# Tuning an antibody against a thioredoxin family protein, one swap at a time

A methionine stands out on a loop of the target, a thioredoxin family protein from Priestia megaterium. Its flexible, nonpolar side chain is approached by both variable domains of the starting antibody, VH and VL. The site also includes basic side chains and a helix bearing several aspartates.

Target sequence: MINITVFTQNNCRNCAPVKLYLNDITPTLENVEFKYVNLDEVLPEVKESYKAKHRLMAAPTILFFRNEHEMARTSGITAIDDFLDCLEYARNAK

Starting antibody Fv: VH: EVQLVESGGGLVKPGGSLKLSCAASGFDVEDHDMSWVRQTPEKRLEWVAMIKVIAGKIYYPDSVKGRFTISRDNAKNTLYLQMSSLRSEDTAMYYCARLSNTDYFDYWGQGTLVTVSA VL: DIQMTQSPASQSASLGESVTITCLASQTIEEVLAWYQQKPGKSPQLLIYAADKLEDGVPSRFSGSGSGTKFSFKISSLQAEDFVSYYCQQSYDYPWTFGGGTKLEIK

This is the structural model for those sequences.
Amino acid sequence: MINITVFTQNNCRNCAPVKLYLNDITPTLENVEFKYVNLDEVLPEVKESYKAKHRLMAAPTILFFRNEHEMARTSGITAIDDFLDCLEYARNAK
Amino acid sequence: EVQLVESGGGLVKPGGSLKLSCAASGFDVEDHDMSWVRQTPEKRLEWVAMIKVIAGKIYYPDSVKGRFTISRDNAKNTLYLQMSSLRSEDTAMYYCARLSNTDYFDYWGQGTLVTVSA
Amino acid sequence: DIQMTQSPASQSASLGESVTITCLASQTIEEVLAWYQQKPGKSPQLLIYAADKLEDGVPSRFSGSGSGTKFSFKISSLQAEDFVSYYCQQSYDYPWTFGGGTKLEIK
């Protein structure tokens, strides 16, 4: 089971294409669980906590967890191109 | 302690080839994105190559694409830069650098000097 | 390609003063900006990542700010060892690019 958290924000040029891509491929993925977080739809203190904890600096940022450990991430312009490679790495890395 | 030690620099004529090495210790090169960055005589910094852990993806700027090849030998814990078709503008101090998981250069070697001159 | 315009190219200042260095990106890089220090004869060292976050072990007199296209790097209460060169760098999009550098000189 890989837990995937997708951080987005409002006025984010790369966020909509990434959501469309993920919606398209999600039915073909096994043993994954998605969580979507729009940083502009949470309380300000929660947003700052996420940014500090996960070192978020570009949108979208996609984090891949296995057993609550961050195994991979991708963000910004390359998020779509790197998604499947990050997922494969997260499944197979020690 | 993380250390990066470059070698293989020298004087070469235009059109020539040179292979740089970067011996790593204190970490495994297979577990980190690795890069080459050069500094010109005018002190300008230029990123020239990167190899990623995930999928072994490799990136170059257009200025060196097709002429430079980054590679690594995980058994020897060593990063390489094969340079060919060298030009005078390739003259620089070449640094081996390790990337953090957020894509910043957190450790650098001491550099090896490459001089391309007729 | 994203151009990083760093200013000033050189700056004179006295011990104990504060200085500010600016980097302008030709297009948005969000917060994906680092600042490096380079002492003469040495390789660069990371000081600031993600525009405003100090690398472990970096003195608190160093700070960074900015987002999008305009970024600032500040040194408060200048020490003798701070009179060296500084570079910004974006890793938002390939090719990754550096600013032209700022040499800080003691008056």

Residues are numbered sequentially along each chain, rather than by an antibody convention. All structures here are computer models, and every effect on binding is predicted from them, not measured.

At the start, the methionine, target Met57, is surrounded by VH Thr102 and Tyr104 and by VL Glu31, Val32 and Ala50. CDR-H2 lies against the acidic helix, where VH Lys57 forms salt bridges with target Asp82 and Asp85. Each round makes one swap in the parent sequence, the best design so far.

## Round 1: VH asparagine 101 to aspartate

Introducing aspartate in place of VH asparagine 101 keeps predicted affinity about the same, so the parent sequence stays.

Both side chains only graze target Arg55 and Arg73 from CDR-H3, and the new negative charge forms no salt bridge. Elsewhere, VL Tyr92 and Asp93 lose their contact with target Ile77, with no evident net cost.

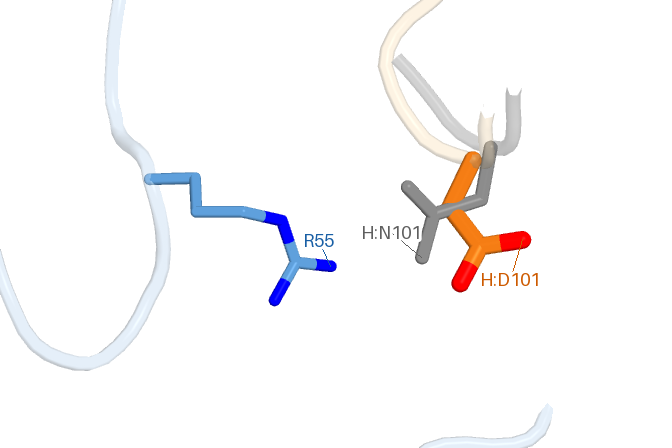
VH asparagine 101 to aspartate beside target Arg55, with the old side chain gray, the new one orange and the target blue. Throughout, dashed lines are the polar contacts of just the one model drawn; the text goes by what most predictions agree on, which may be fewer bonds.

## Round 2: VH threonine 102 to arginine

The thing to know about VH threonine 102 to arginine is that it weakens the modelled interaction. The swap is dropped.

In CDR-H3, threonine rests against target Arg55 and Met57. Arginine still touches the former but gives up the latter, and it puts one positive charge near another. Repulsion and lost nonpolar contact probably both contribute.

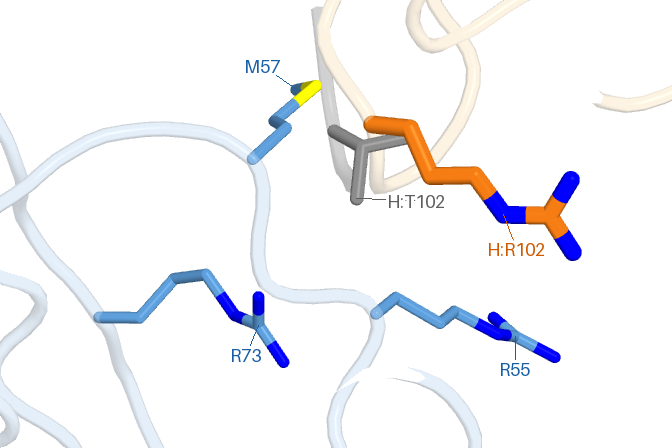
VH threonine 102 to arginine, with target Arg55, Met57 and Arg73.

## Round 3: VH alanine 55 to leucine

Scoring of VH alanine 55 to leucine places its predicted binding far below that of the parent sequence. Alanine stays.

This small CDR-H2 residue sits against target Asp85. With leucine, the antibody has no reliably modelled position on the target, so new contacts cannot be read. There may be too little room beside the helix for a larger side chain.

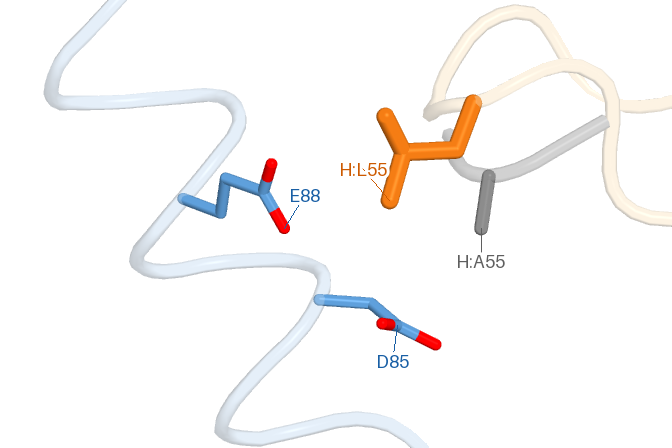
VH alanine 55 to leucine, with target Asp85 and Glu88.

## Round 4: VH isoleucine 54 to serine

Introducing serine in place of VH isoleucine 54 sharply lowers predicted affinity, and the swap is discarded.

Isoleucine, also in CDR-H2, lies across target Asp85, Cys86 and Tyr89. The serine variant yields no trustworthy arrangement of the complex. A short, polar side chain presumably cannot replace the nonpolar surface that covers this stretch of helix.

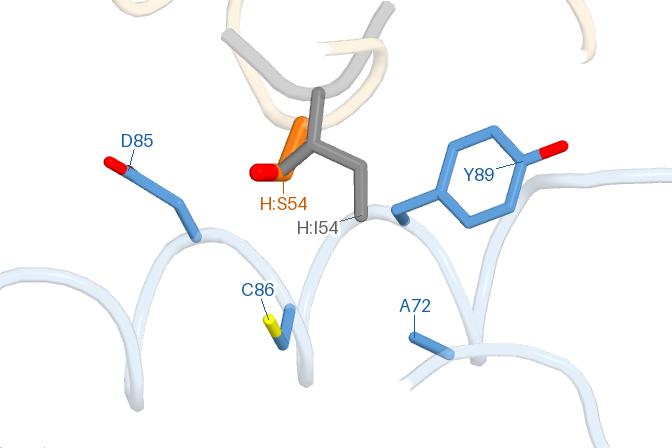
VH isoleucine 54 to serine, with target Ala72, Asp85, Cys86 and Tyr89.

## Round 5: VH tyrosine 59 to phenylalanine

The thing to know about VH tyrosine 59 to phenylalanine is that it strengthens the predicted interaction. It enters the parent sequence.

The CDR-H2 tyrosine only brushes target Asp82, and phenylalanine, which lacks the hydroxyl, makes no lasting target contact. Elsewhere, VL Tyr49 comes to rest against target Arg55. A subtle shift in how the antibody sits is possible, but the local contacts do not explain the gain.

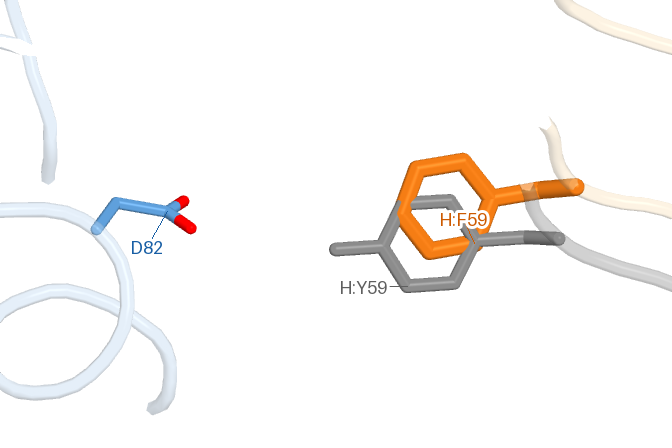
VH tyrosine 59 to phenylalanine, with target Asp82.

## Round 6: VH aspartate 103 to asparagine

Scoring puts VH aspartate 103 to asparagine below the parent sequence in expected binding, so aspartate remains.

Neither residue holds a steady contact with the target from this CDR-H3 position, but VL Tyr49 loses touch with target Arg55. Removing the charge may act indirectly, perhaps through the shape of the loop.

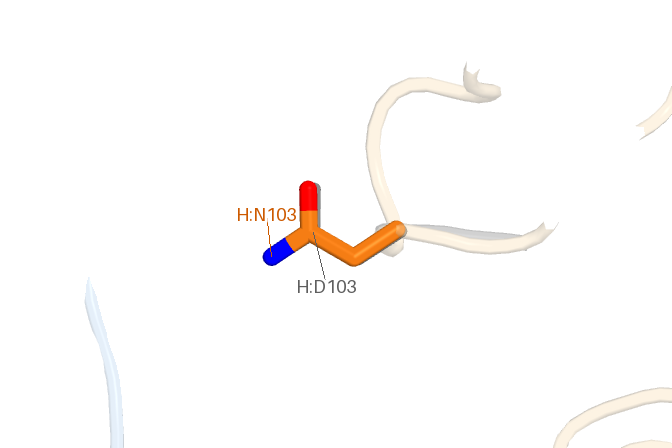
VH aspartate 103 to asparagine, with no target residue near enough to be drawn.

## Round 7: VL aspartate 93 to glutamate

Introducing glutamate for VL aspartate 93 leaves computed affinity roughly unchanged. The swap is not carried forward.

Aspartate in CDR-L3 leans on target Ile77, whereas the longer glutamate finds no consistent partner. That contact appears to contribute little.

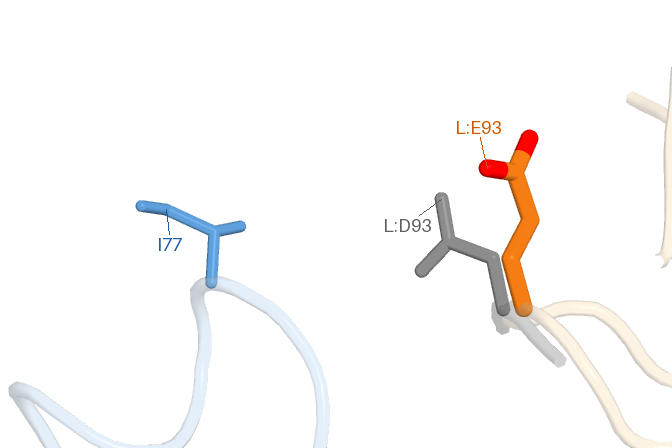
VL aspartate 93 to glutamate, with target Ile77.

## Round 8: VL glutamate 30 to valine

What matters about VL glutamate 30 to valine is that it greatly weakens the predicted interaction. Glutamate stays.

This CDR-L1 glutamate lies against target Ala58 and hydrogen-bonds to the backbone of target Ala59. The valine variant cannot be placed on the target with confidence. Its side chain cannot form such a bond, which may remove an anchor on the methionine's loop.

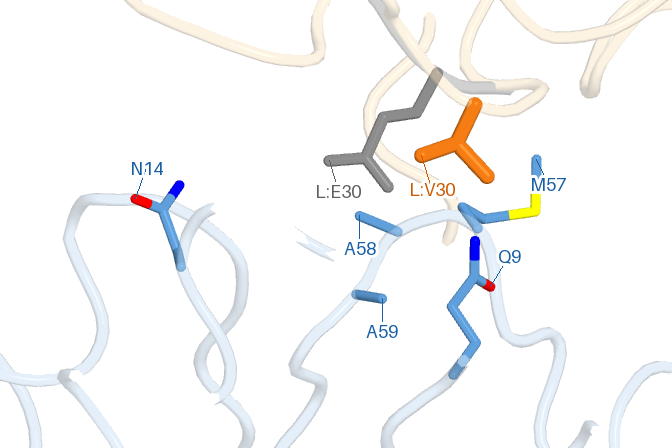
VL glutamate 30 to valine, with target Gln9, Asn14, Met57, Ala58 and Ala59.

## Round 9: VH threonine 102 to isoleucine

Scoring of VH threonine 102 to isoleucine places it above the parent sequence in predicted binding. It is carried forward alongside VH Phe59.

In the parent sequence, threonine now touches target Arg55, Met57 and Arg73, and isoleucine keeps those partners. Both branch close to the backbone, but isoleucine trades the hydroxyl for more hydrocarbon. That likely suits the methionine and the nonpolar stems of the arginines.

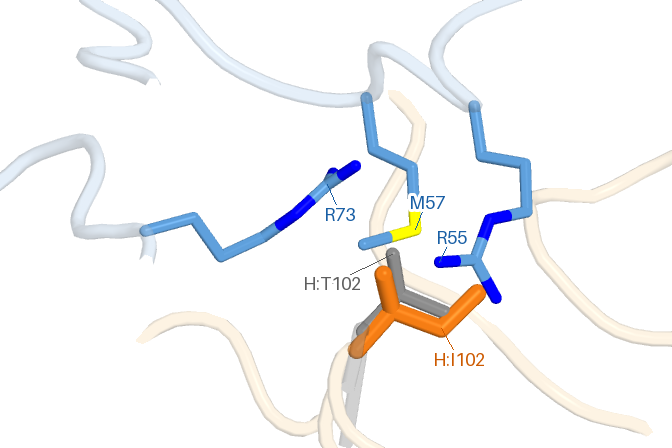
VH threonine 102 to isoleucine, with target Arg55, Met57 and Arg73.

## Round 10: VL glutamate 31 to glycine

Introducing glycine for VL glutamate 31 keeps expected affinity about level, and the parent sequence is unchanged.

This CDR-L1 position loses its salt bridge with target Lys51 and its packing against target Met57. Its backbone still hydrogen-bonds to the backbone of that methionine. The side chain therefore seems dispensable, perhaps because surface salt bridges often barely repay the cost of shedding water.

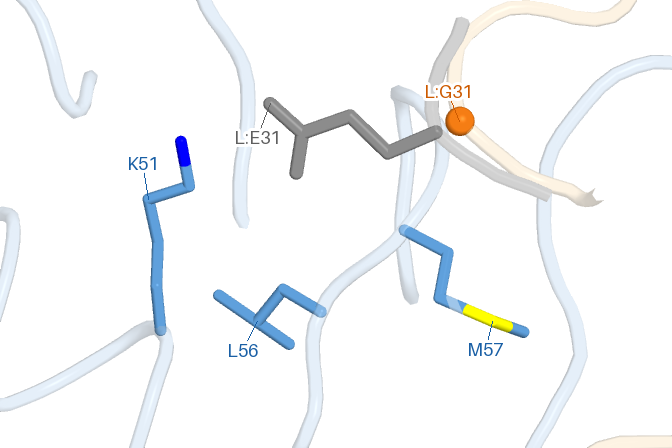
VL glutamate 31 to glycine, with target Lys51, Leu56 and Met57.

## Round 11: VH asparagine 101 to aspartate

The thing to know about VH asparagine 101 to aspartate, tried on the current parent sequence, is that it strengthens the modelled interaction. The swap is kept.

Asparagine by now hydrogen-bonds to target Arg55 and Glu70. Aspartate makes a salt bridge with the arginine, which apparently outweighs sitting near the negative glutamate.

The same swap is neutral in round 1, where this position hardly reaches the target. VH Phe59 and Ile102 have arrived since, and neither can be singled out as the cause. A swap's value can depend on the sequence around it.

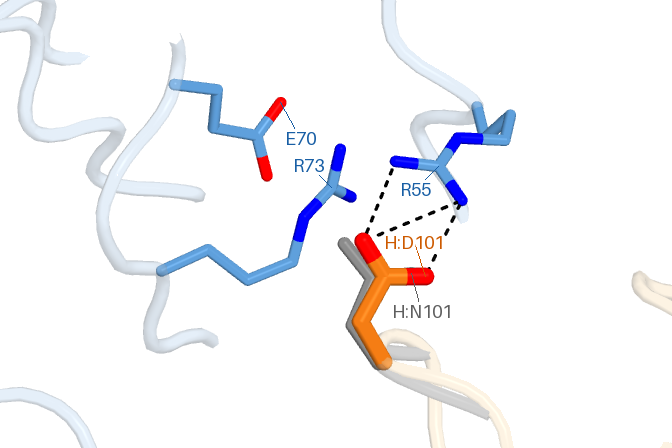
VH asparagine 101 to aspartate, with target Arg55, Glu70 and Arg73.

## Round 12: VL glutamate 30 to leucine

Scoring leaves VL glutamate 30 to leucine far below the parent sequence in predicted binding. It is set aside.

As with valine, no dependable model of the complex emerges. Leucine is closer to glutamate in size, yet its side chain is equally unable to bond to the backbone of target Ala59. Together, the swaps suggest that the polar tip matters more than bulk against target Ala58.

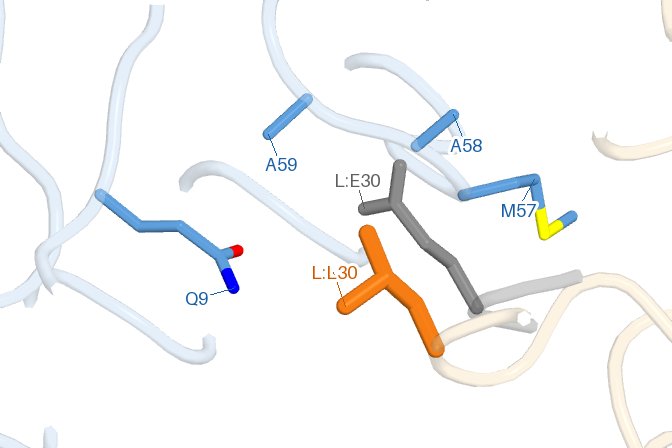
VL glutamate 30 to leucine, with target Gln9, Met57, Ala58 and Ala59.

## Round 13: VH isoleucine 102 to tyrosine

Introducing tyrosine for VH isoleucine 102 lowers predicted affinity steeply, so isoleucine is retained.

Tyrosine still meets target Arg55, Met57 and Arg73, but other contacts change. VH Asp101 loses both its salt bridge to target Arg55 and its closeness to target Glu70, while VL Tyr92 leaves target Ala58. VL Tyr49 gains a hydrogen bond to target Arg55. The large ring plausibly disturbs more of the interface than that bond can repay.

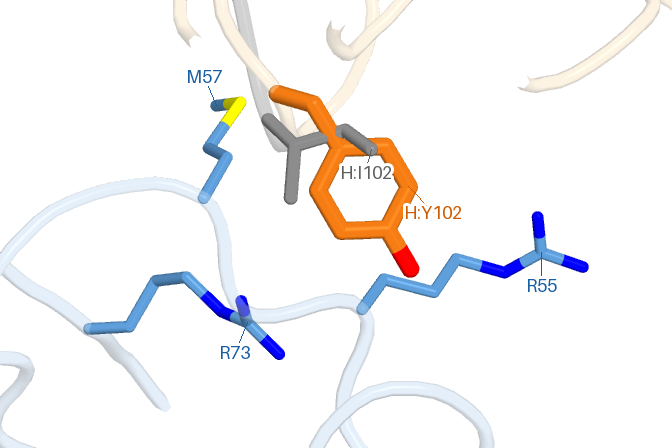
VH isoleucine 102 to tyrosine, with target Arg55, Met57 and Arg73.

## Round 14: VL valine 32 to tryptophan

The point about VL valine 32 to tryptophan is that it severely weakens the computed interaction. Valine stays.

This CDR-L1 valine nestles against target Met57. With tryptophan, the antibody's placement becomes uncertain, so the cause can only be inferred: the double ring is probably too large for the space around the methionine.

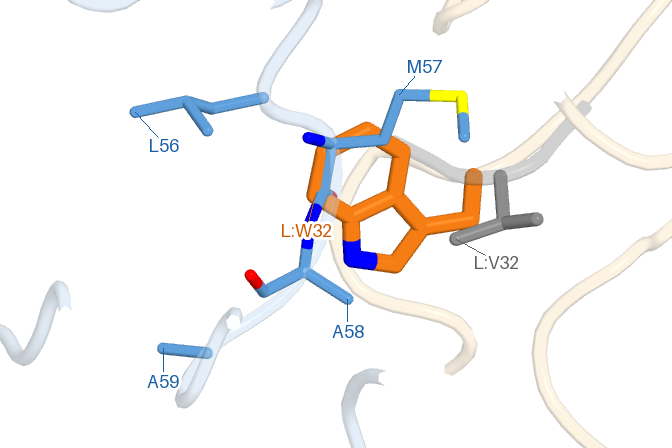
VL valine 32 to tryptophan, laid onto the earlier design's pose, with target Leu56, Met57, Ala58 and Ala59.

## Round 15: VH isoleucine 102 to glycine

Scoring of VH isoleucine 102 to glycine puts its expected binding far below that of the parent sequence. The swap is dropped.

Where isoleucine presses against target Arg55, Met57 and Arg73, glycine only skims the methionine. VL Tyr49 gains contact with target Arg55, apparently without compensating. Taken with arginine and tyrosine, this suggests a space best filled by a medium-sized, nonpolar side chain.

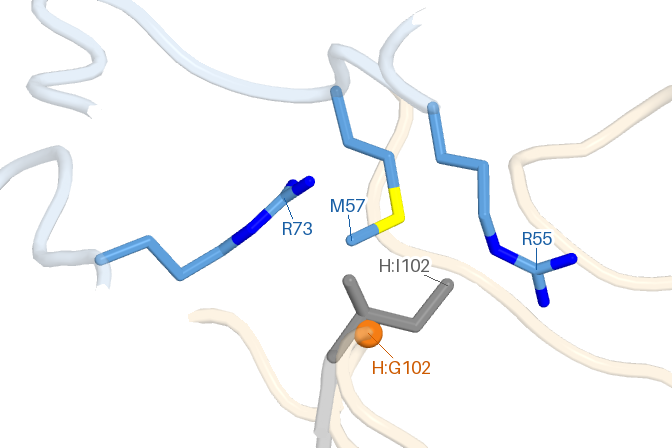
VH isoleucine 102 to glycine, with target Arg55, Met57 and Arg73.

## Round 16: VL valine 32 to glutamate

Introducing glutamate for VL valine 32 lowers predicted affinity, and the parent sequence stands.

Glutamate keeps the contact with target Met57 and also reaches target Ala58. Both are nonpolar, however, so the likely cost is a charge partly withdrawn from water with nothing to balance it.

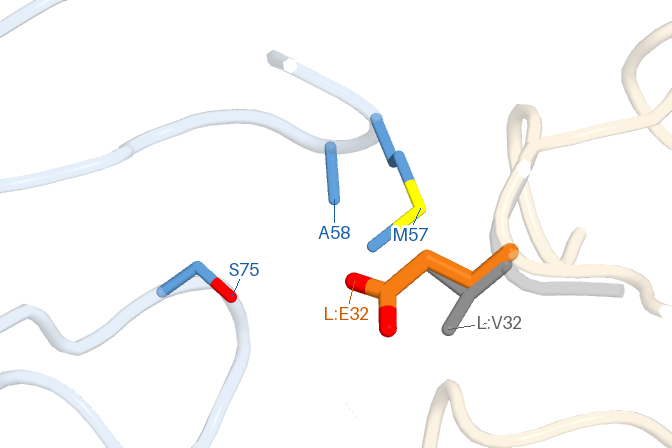
VL valine 32 to glutamate, with target Met57, Ala58 and Ser75.

## The resulting design

The best design carries three VH swaps: tyrosine 59 to phenylalanine, threonine 102 to isoleucine and asparagine 101 to aspartate. Its predicted binding is far better than that of the starting antibody, and its interface is modelled with confidence.

Final sequence: VH: EVQLVESGGGLVKPGGSLKLSCAASGFDVEDHDMSWVRQTPEKRLEWVAMIKVIAGKIFYPDSVKGRFTISRDNAKNTLYLQMSSLRSEDTAMYYCARLSDIDYFDYWGQGTLVTVSA VL: DIQMTQSPASQSASLGESVTITCLASQTIEEVLAWYQQKPGKSPQLLIYAADKLEDGVPSRFSGSGSGTKFSFKISSLQAEDFVSYYCQQSYDYPWTFGGGTKLEIK

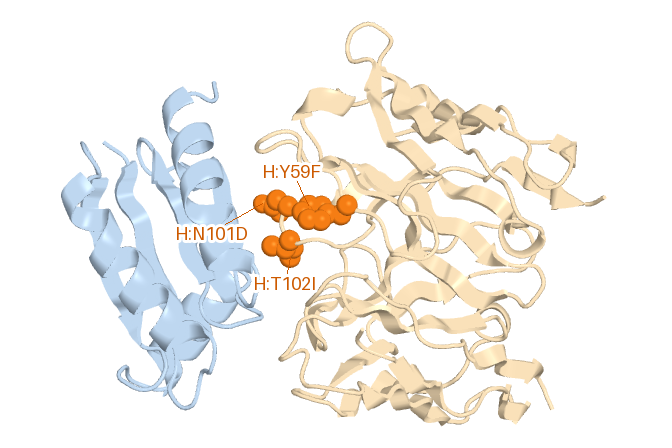
The whole final complex, with the target pale blue, the antibody pale orange and the side chains that differ from the start as orange spheres.

## What this target wants from a binder

The predictions favor a close, nonpolar fit around target Met57, with isoleucine at VH 102 and compact valine at VL 32. They disfavor large rings or the charges tried at these positions, and glycine at VH 102. VH Tyr104 and VL Ala50 also line this patch, though neither is varied.

Among polar contacts, they favor glutamate at VL 30, bonded to the backbone of target Ala59, over valine or leucine. Aspartate is preferred at VH 101 when it can pair with target Arg55. The side chains at VL 31 and VL 93 look more tolerant. Phenylalanine at VH 59 and aspartate at VH 103 are favored for reasons that direct contacts do not reveal.

Along the acidic helix, the models retain the salt bridges of VH Lys57, whose contribution is untested. Beside it, they favor a substantial nonpolar side chain at VH 54 and a small one at VH 55, and argue against a small polar residue at the first or added bulk at the second.